# Editing a minibinder against a bacterial WYL domain-containing protein

The target was a bacterial WYL domain-containing protein, possibly a single domain of it: MVHLKVRFNRRAAFRVYDELNTNITEDEDGNLYTEIEIPNDYNLYNYVFFFGDLVEVLEPEEIRIKIKKMINKIAQKYIT

The starting binder had 69 residues: SVSLRELRRRAKAINAISEEFADLFLRFRAFLRARGREYRSLSADELEAVAQESPEGRELLREWARILQ

The two are predicted to dock like this:
């Protein structure tokens, strides 16, 4: 299990409020902050990528680094 | 005539993330909070009952249905 701190864009608010049972706080721009316990396996990355650019993992740094590497590999397929 | 339960199911199925739908959902939450209610504490049937009690709530449900057509 890994403990994620995440920020969601306000455009994801319906899905976040309808599906999560965690404590959620909002900032002035409507961004949603919460913390999720999730197995550190492929399902974590599937969950993150499901939201596209509407989610950012803020912590832990090791997960941020792995997401960055995955995104860079995907981006390389579209650079020509 | 489409229930809120079905509208929620449809919004999840298409992953509704447009700015228009986000604004609608936030307006719906504000409507509920003005009446002392919280979205996550009510069932779909309870949410619909609260909405149907007033013209504002009924208009929000019509907008929900329109956006998801």
């Amino acid at each position: 299990m890994v403990h994620l701190k995440v920020r969601f864009n306000r455009r994801a608010a319906f899905r976040v409020y309808d599906e999560l049972n965690t404590n959620i706080t909002e900032d002035e721009d409507g961004n949603l902050y919460t913390e999720i316990e999730i197995p550190n396996d492929y399902n974590l990355y599937n969950y993150v990528f499901f939201f596209g650019d509407l989610v950012e993992v803020l912590e832990p740094e090791e997960i941020r680094i792995k997401i960055k590497k995955m995104i860079n590999k995907i981006a390389q397929k579209y650079i020509t | 005539s489409v229930s809120l339960r079905e509208l929620r199911r449809r919004a999840k199925a298409i992953n509704a993330i447009s700015e228009e739908f986000a604004d609608l959902f936030l307006r719906f939450r504000a409507f509920l909070r003005a009446r002392g209610r919280e979205y996550r504490s009510l069932s779909a049937d309870e949410l619909e009952a609260v909405a149907q009690e007033s013209p504002e709530g009924r208009e929000l449900l019509r907008e929900w249905a329109r956006i998801l057509q």

The site centred on a helical stretch of the target bearing Arg10, Arg11, Ala13, Phe14, Arg15, Tyr17, Asp18 and Glu19, along with the following loop, Glu26, Phe50 and Leu54. Every structure and binding effect described here was computed, not measured.

## Mutant 1

Changing binder phenylalanine 25 to proline greatly weakened the predicted interaction relative to the starting design, which was kept. The ring had rested against target Ala13, Phe14 and Tyr17, and the mutant had no reliable pose. Proline probably both removed that packing and disrupted helix 2.

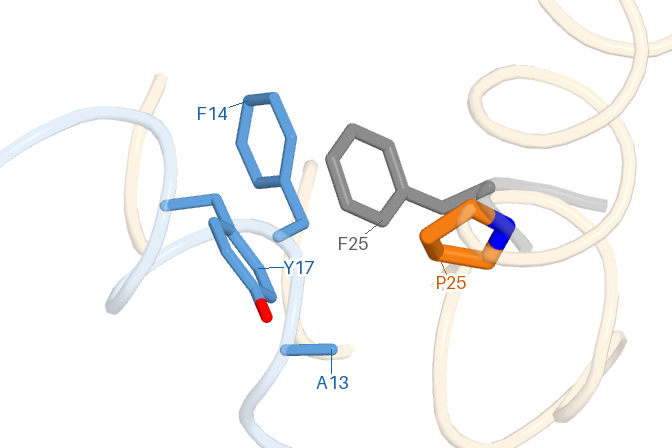
Phenylalanine 25 to proline, laid onto the earlier pose near target Ala13, Phe14 and Tyr17, with the old side chain gray, the new orange and the target blue. Here and below, any dashes link polar atoms that lie close in one sampled model; the discussion ignores those that don't recur across predictions.

## Mutant 2

Per the model, aspartate 23 to tyrosine with phenylalanine 25 to leucine severely impaired recognition, and both were dropped. No convincing pose emerged. The pair removed a salt bridge to target Arg10 and an aromatic ring from helix 2, and either could have mattered.

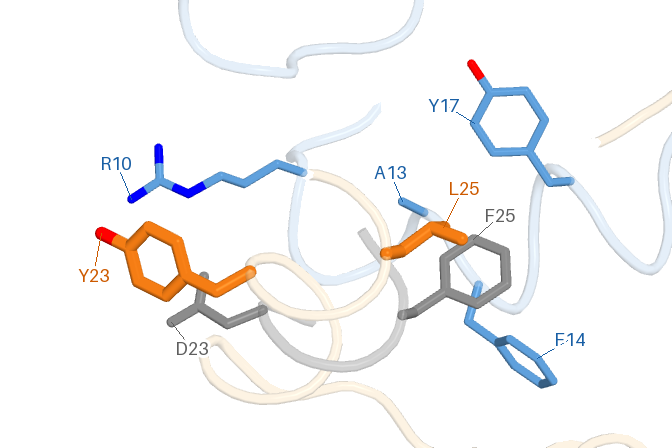
Aspartate 23 to tyrosine and phenylalanine 25 to leucine, with target Arg10, Ala13, Phe14 and Tyr17.

## Mutant 3

With lysine 12 to proline and isoleucine 17 to methionine, estimated affinity fell far below the starting design's, leaving no dependable pose. Binder Lys12 had engaged target Phe14, Arg15, Asp18 and Glu19, while Ile17 met target Arg11 and Leu54. Proline may have broken helix 1, though the edits were discarded without being separated.

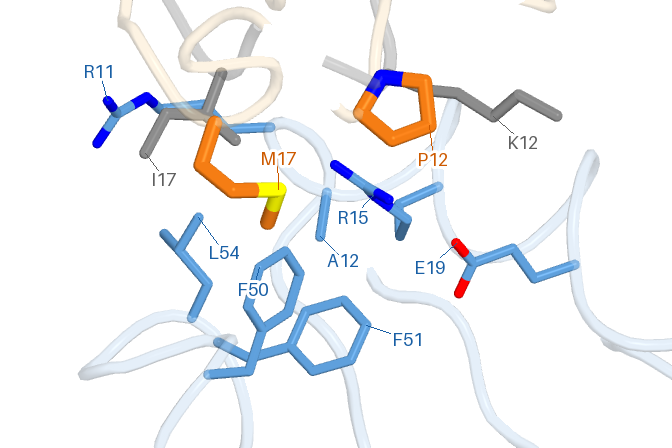
Lysine 12 to proline and isoleucine 17 to methionine, with target Arg11, Arg15, Glu19 and Leu54.

## Mutant 4

Arginine 8 to lysine and leucine 24 to alanine brought a large predicted improvement, making this the best design so far. In helix 1, lysine preserved arginine's packing on target Phe14 and salt bridge to Asp18. Binder position 24 made no lasting contact either way, but Leu26 now met target Ala13. These small shifts did not explain the gain.

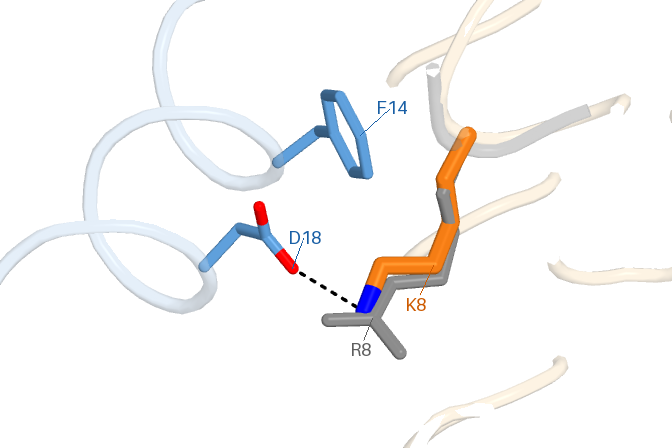
Arginine 8 to lysine, with target Phe14 and Asp18.

## Mutant 5

The alanine 11 to glutamine mutant lost much predicted strength against the best design so far and was discarded. Glutamine still touched target Phe14 and added a backbone hydrogen bond to Arg15, but binder Lys12 lost its packing on both and its bridge to target Asp18. A polar amide may have suited this aromatic neighbourhood poorly.

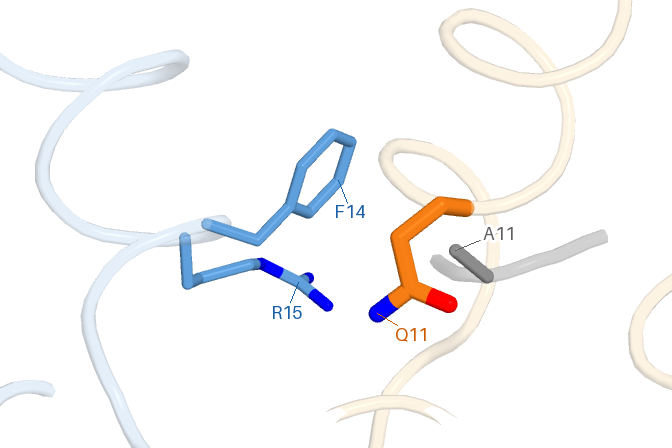
Alanine 11 to glutamine, with target Phe14 and Arg15.

## Mutant 6

Tyrosine 39 to aspartate with arginine 40 to phenylalanine sharply impaired modelled recognition, yielding no trustworthy pose, and neither was kept. Both binder loop residues had packed on target Tyr17. Tyr39 had also hydrogen-bonded to target Asp18, which aspartate might repel, and Arg40 to the backbone of target Leu20 and Thr22, which a phenyl ring cannot do.

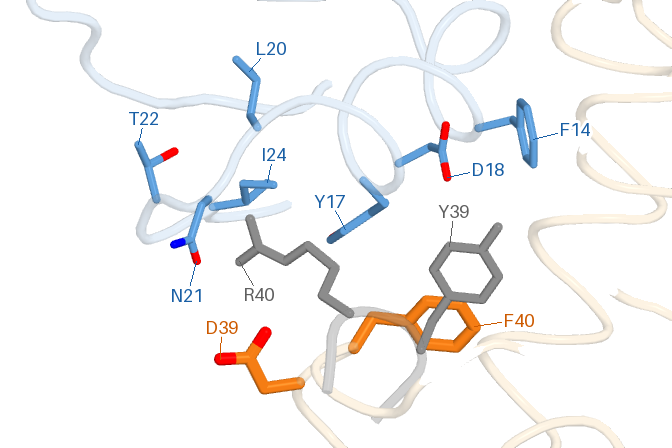
Tyrosine 39 to aspartate and arginine 40 to phenylalanine, with target Tyr17, Asp18, Leu20 and Thr22.

## Mutant 7

Isoleucine 17 to threonine raised estimated affinity and was carried forward. This loop position retained its backbone hydrogen bond to target Arg11 and packing on Leu54, while binder Lys12 gained packing on target Glu19. Threonine, branched like isoleucine but smaller and more polar, may have fitted the loop better.

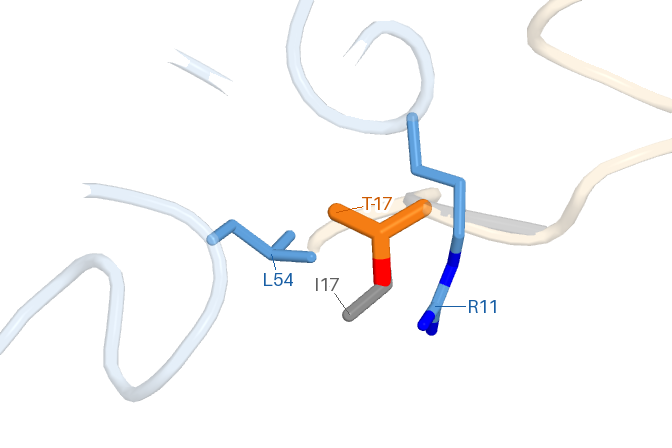
Isoleucine 17 to threonine, with target Arg11 and Leu54.

## Mutant 8

Lysine 8 to asparagine and asparagine 15 to aspartate caused a steep predicted decline and were dropped. Binder position 8 kept target Phe14 but lost its bridge to Asp18. Loop position 15 traded packing on target Phe50 for a bridge to Arg15, and binder Lys12 lost its hold on that arginine. The new charge pair apparently could not compensate.

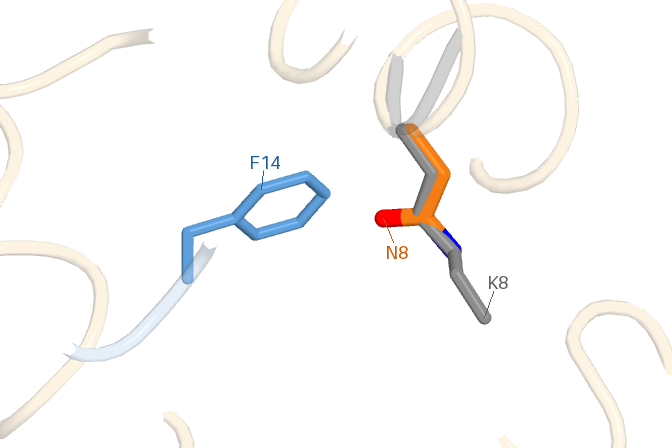
Lysine 8 to asparagine near target Phe14, with the old binder laid onto the new pose.

## Mutant 9

The phenylalanine 31 to histidine mutant kept roughly the predicted strength of the best design so far, without replacing it. Neither ring at this helix 2 position steadily touched the target, which probably explained the tolerance.

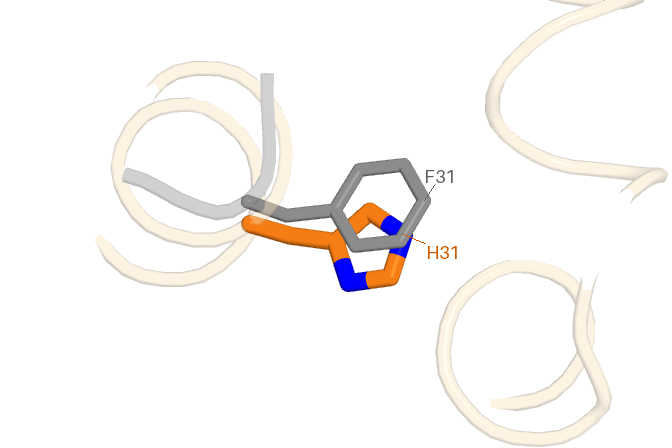
Phenylalanine 31 to histidine, with no target residue close enough to draw.

## Mutant 10

Per the model, arginine 40 to tyrosine badly impaired recognition, so arginine stayed. It had packed on target Tyr17 and Ile24 and hydrogen-bonded to the backbone of Leu20 and Thr22; tyrosine only grazed target Tyr17 and Asn21. A long side chain with several hydrogen-bond donors seemed better suited to that target loop.

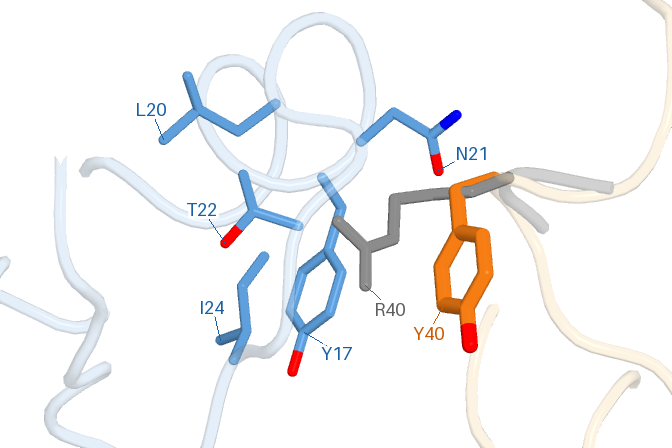
Arginine 40 to tyrosine, with target Tyr17, Leu20, Asn21, Thr22 and Ile24.

## Mutant 11

Lysine 12 to phenylalanine lowered estimated affinity and was not retained. The packing and backbone hydrogen bond survived, but the salt bridges to target Asp18 and Glu19 did not. Pressing a bulky, rigid ring against those acids may have been the cost.

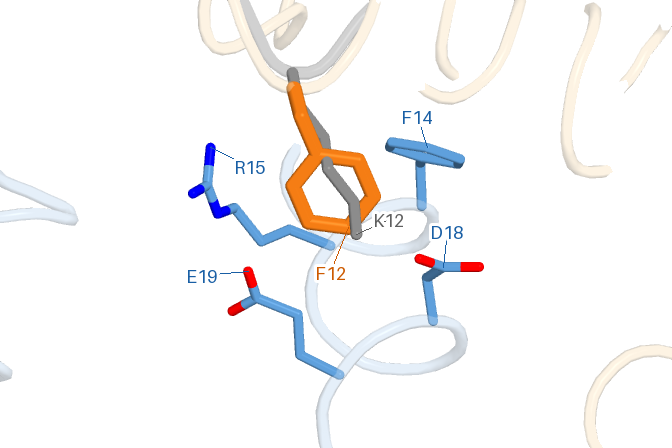
Lysine 12 to phenylalanine, with target Phe14, Arg15, Asp18 and Glu19.

## Mutant 12

Phenylalanine 21 to serine with alanine 22 to tyrosine produced a large predicted decline, and both helix 2 edits were dropped. Serine scarcely reached target Phe14, and tyrosine lay on target Arg10 and Ala13 instead of Arg11. Binder Lys12 also lost contact with target Phe14 and Arg15. Lost aromatic packing, added bulk or both could have been responsible.

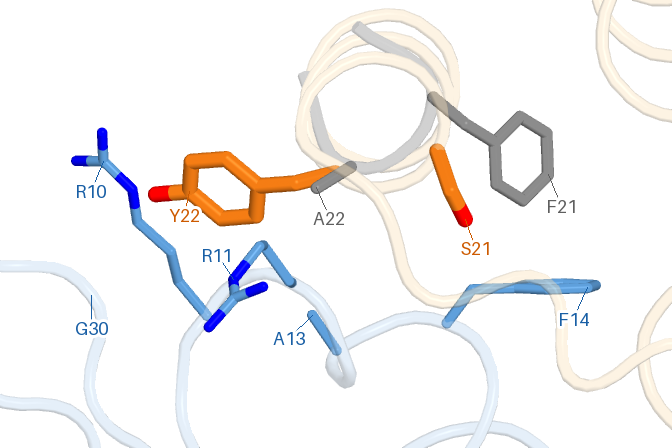
Phenylalanine 21 to serine and alanine 22 to tyrosine, with target Arg10, Arg11, Ala13 and Phe14.

## Mutant 13

The alanine 11 to methionine mutant held about the same predicted strength and was not adopted. Methionine packed on target Phe14, although binder Phe21 lost that contact. Since methionine is also long, glutamine's earlier penalty more likely reflected polarity than size.

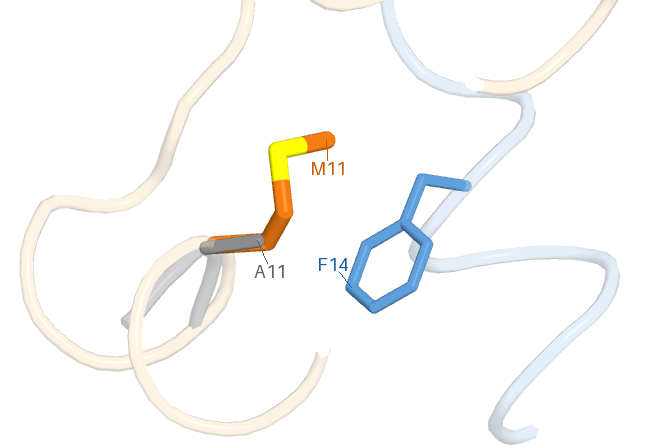
Alanine 11 to methionine, with target Phe14.

## Mutant 14

Glutamate 19 to tryptophan greatly impaired modelled recognition and was discarded. Tryptophan lay against target Arg10 and Arg11 but could not replace glutamate's salt bridge to Arg10. Binder Asp23 also lost its bridge there, as did binder Lys12 with target Glu19. This basic patch apparently preferred an acid to a large ring at the start of helix 2.

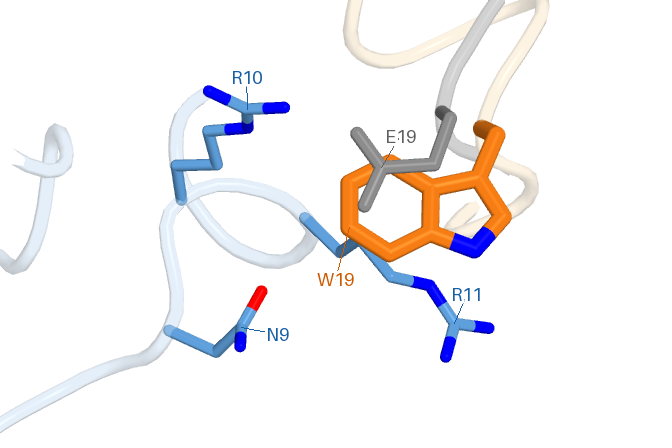
Glutamate 19 to tryptophan, with target Arg10 and Arg11.

## Mutant 15

With aspartate 23 to tyrosine alone, estimated affinity stayed close to that of the best design so far, which was kept. Tyrosine made no lasting target contact, so this bridge to target Arg10 seemed dispensable. That pointed to leucine 25 as the likelier problem in mutant 2, albeit in an earlier background.

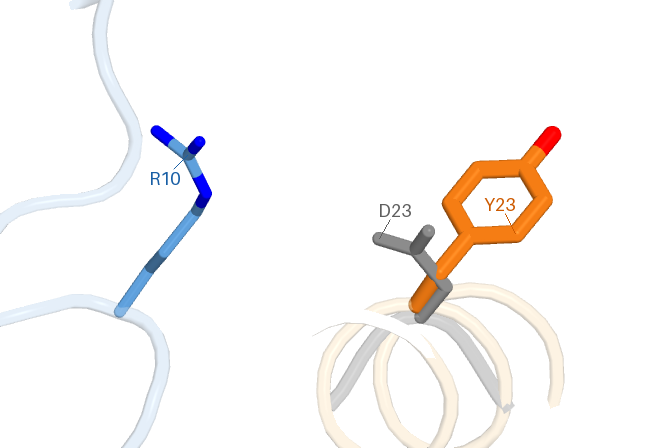
Aspartate 23 to tyrosine, with target Arg10.

## Mutant 16

Isoleucine 14 to glutamine and leucine 47 to glutamine improved predicted binding, and both were carried forward. Neither position, in helices 1 and 3 respectively, steadily contacted the target before or after. Binder Ala22 gained packing on target Arg10, while binder Leu26 left target Ala13. The contacts offered no clear explanation.

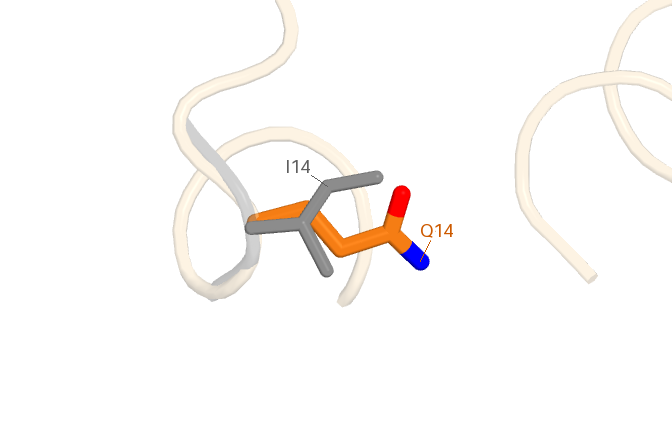
Isoleucine 14 to glutamine, with no target residue close enough to draw.

## Mutant 17

The mutant combining lysine 12 to leucine with arginine 40 to glutamate lost predicted strength and was set aside. Leucine kept target Phe14 and Arg15 but gave up Asp18 and Glu19. Glutamate retained only target Tyr17, losing Ile24 and the hydrogen bonds to the loop backbone.

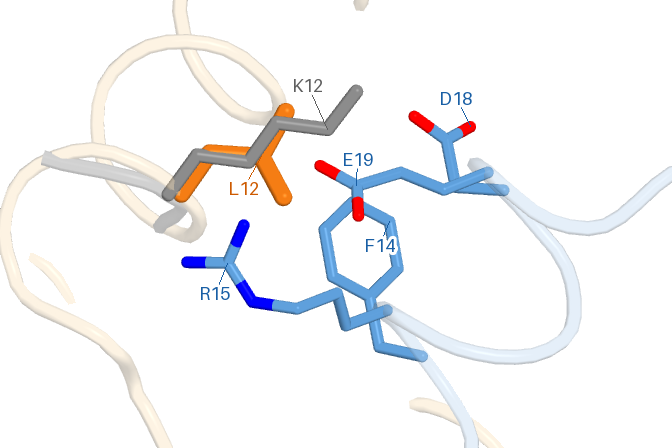
Lysine 12 to leucine, with target Phe14, Arg15, Asp18 and Glu19.

## Mutant 18

Per the model, lysine 12 to leucine alone left recognition about intact, and it was not adopted. Both salt bridges disappeared again, as did binder Lys8's bridge to target Asp18, while binder Asn15 gained a hydrogen bond to target Arg15. Charge at position 12 thus appeared optional, implicating glutamate 40 in the previous decline.

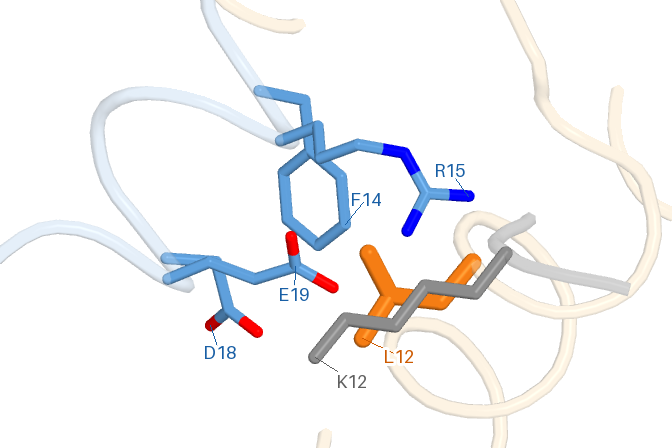
Lysine 12 to leucine as a single edit, with target Phe14, Arg15, Asp18 and Glu19.

## Mutant 19

Phenylalanine 25 to histidine with tyrosine 39 to glutamate lowered estimated affinity, and neither was kept. Histidine packed on target Ala13 and Phe14 and hydrogen-bonded to the latter's backbone, but lost Tyr17. Glutamate barely reached target Tyr17 and lost Asp18. New bonds from binder Arg33 to target Tyr17 and Glu26 apparently could not offset the reduced aromatic packing.

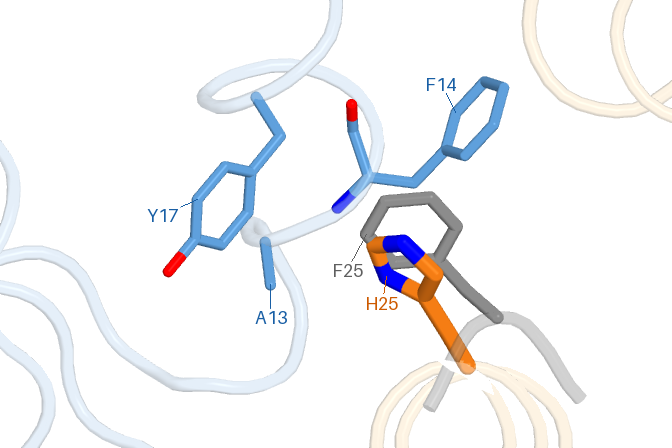
Phenylalanine 25 to histidine, with target Ala13, Phe14 and Tyr17.

## The final design and what the target wants

Mutant 16 was the best overall, with a confidently modelled interface and far stronger predicted binding than the start. It carried arginine 8 to lysine, isoleucine 14 to glutamine, isoleucine 17 to threonine, leucine 24 to alanine and leucine 47 to glutamine.

Its sequence was: SVSLRELKRRAKAQNATSEEFADAFLRFRAFLRARGREYRSLSADEQEAVAQESPEGRELLREWARILQ

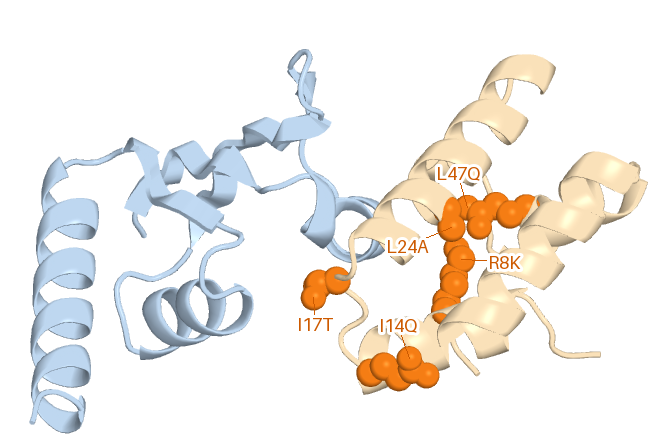
The final complex, with the target pale blue, the binder pale orange and the changed side chains as orange spheres.

The predictions favored nonpolar cover for target Phe14 and Tyr17, supplied by binder Phe21, Phe25, Tyr39 and Trp64, with alanine or methionine at position 11. The aromatic preferences were tentative, resting on paired edits or proline.

Among polar contacts, single edits most clearly supported binder Arg40 against the target loop backbone and binder Glu19 against target Arg10. Binder Lys8 paired with target Asp18 in the best design, and threonine was preferred to isoleucine at binder position 17. Position 12 accepted lysine or leucine, while positions 23 and 31 each tolerated a substitution.

The predictions argued against helical prolines, glutamine at binder position 11, large rings at 12, 19 or 40, and probably acids at 39 or 40.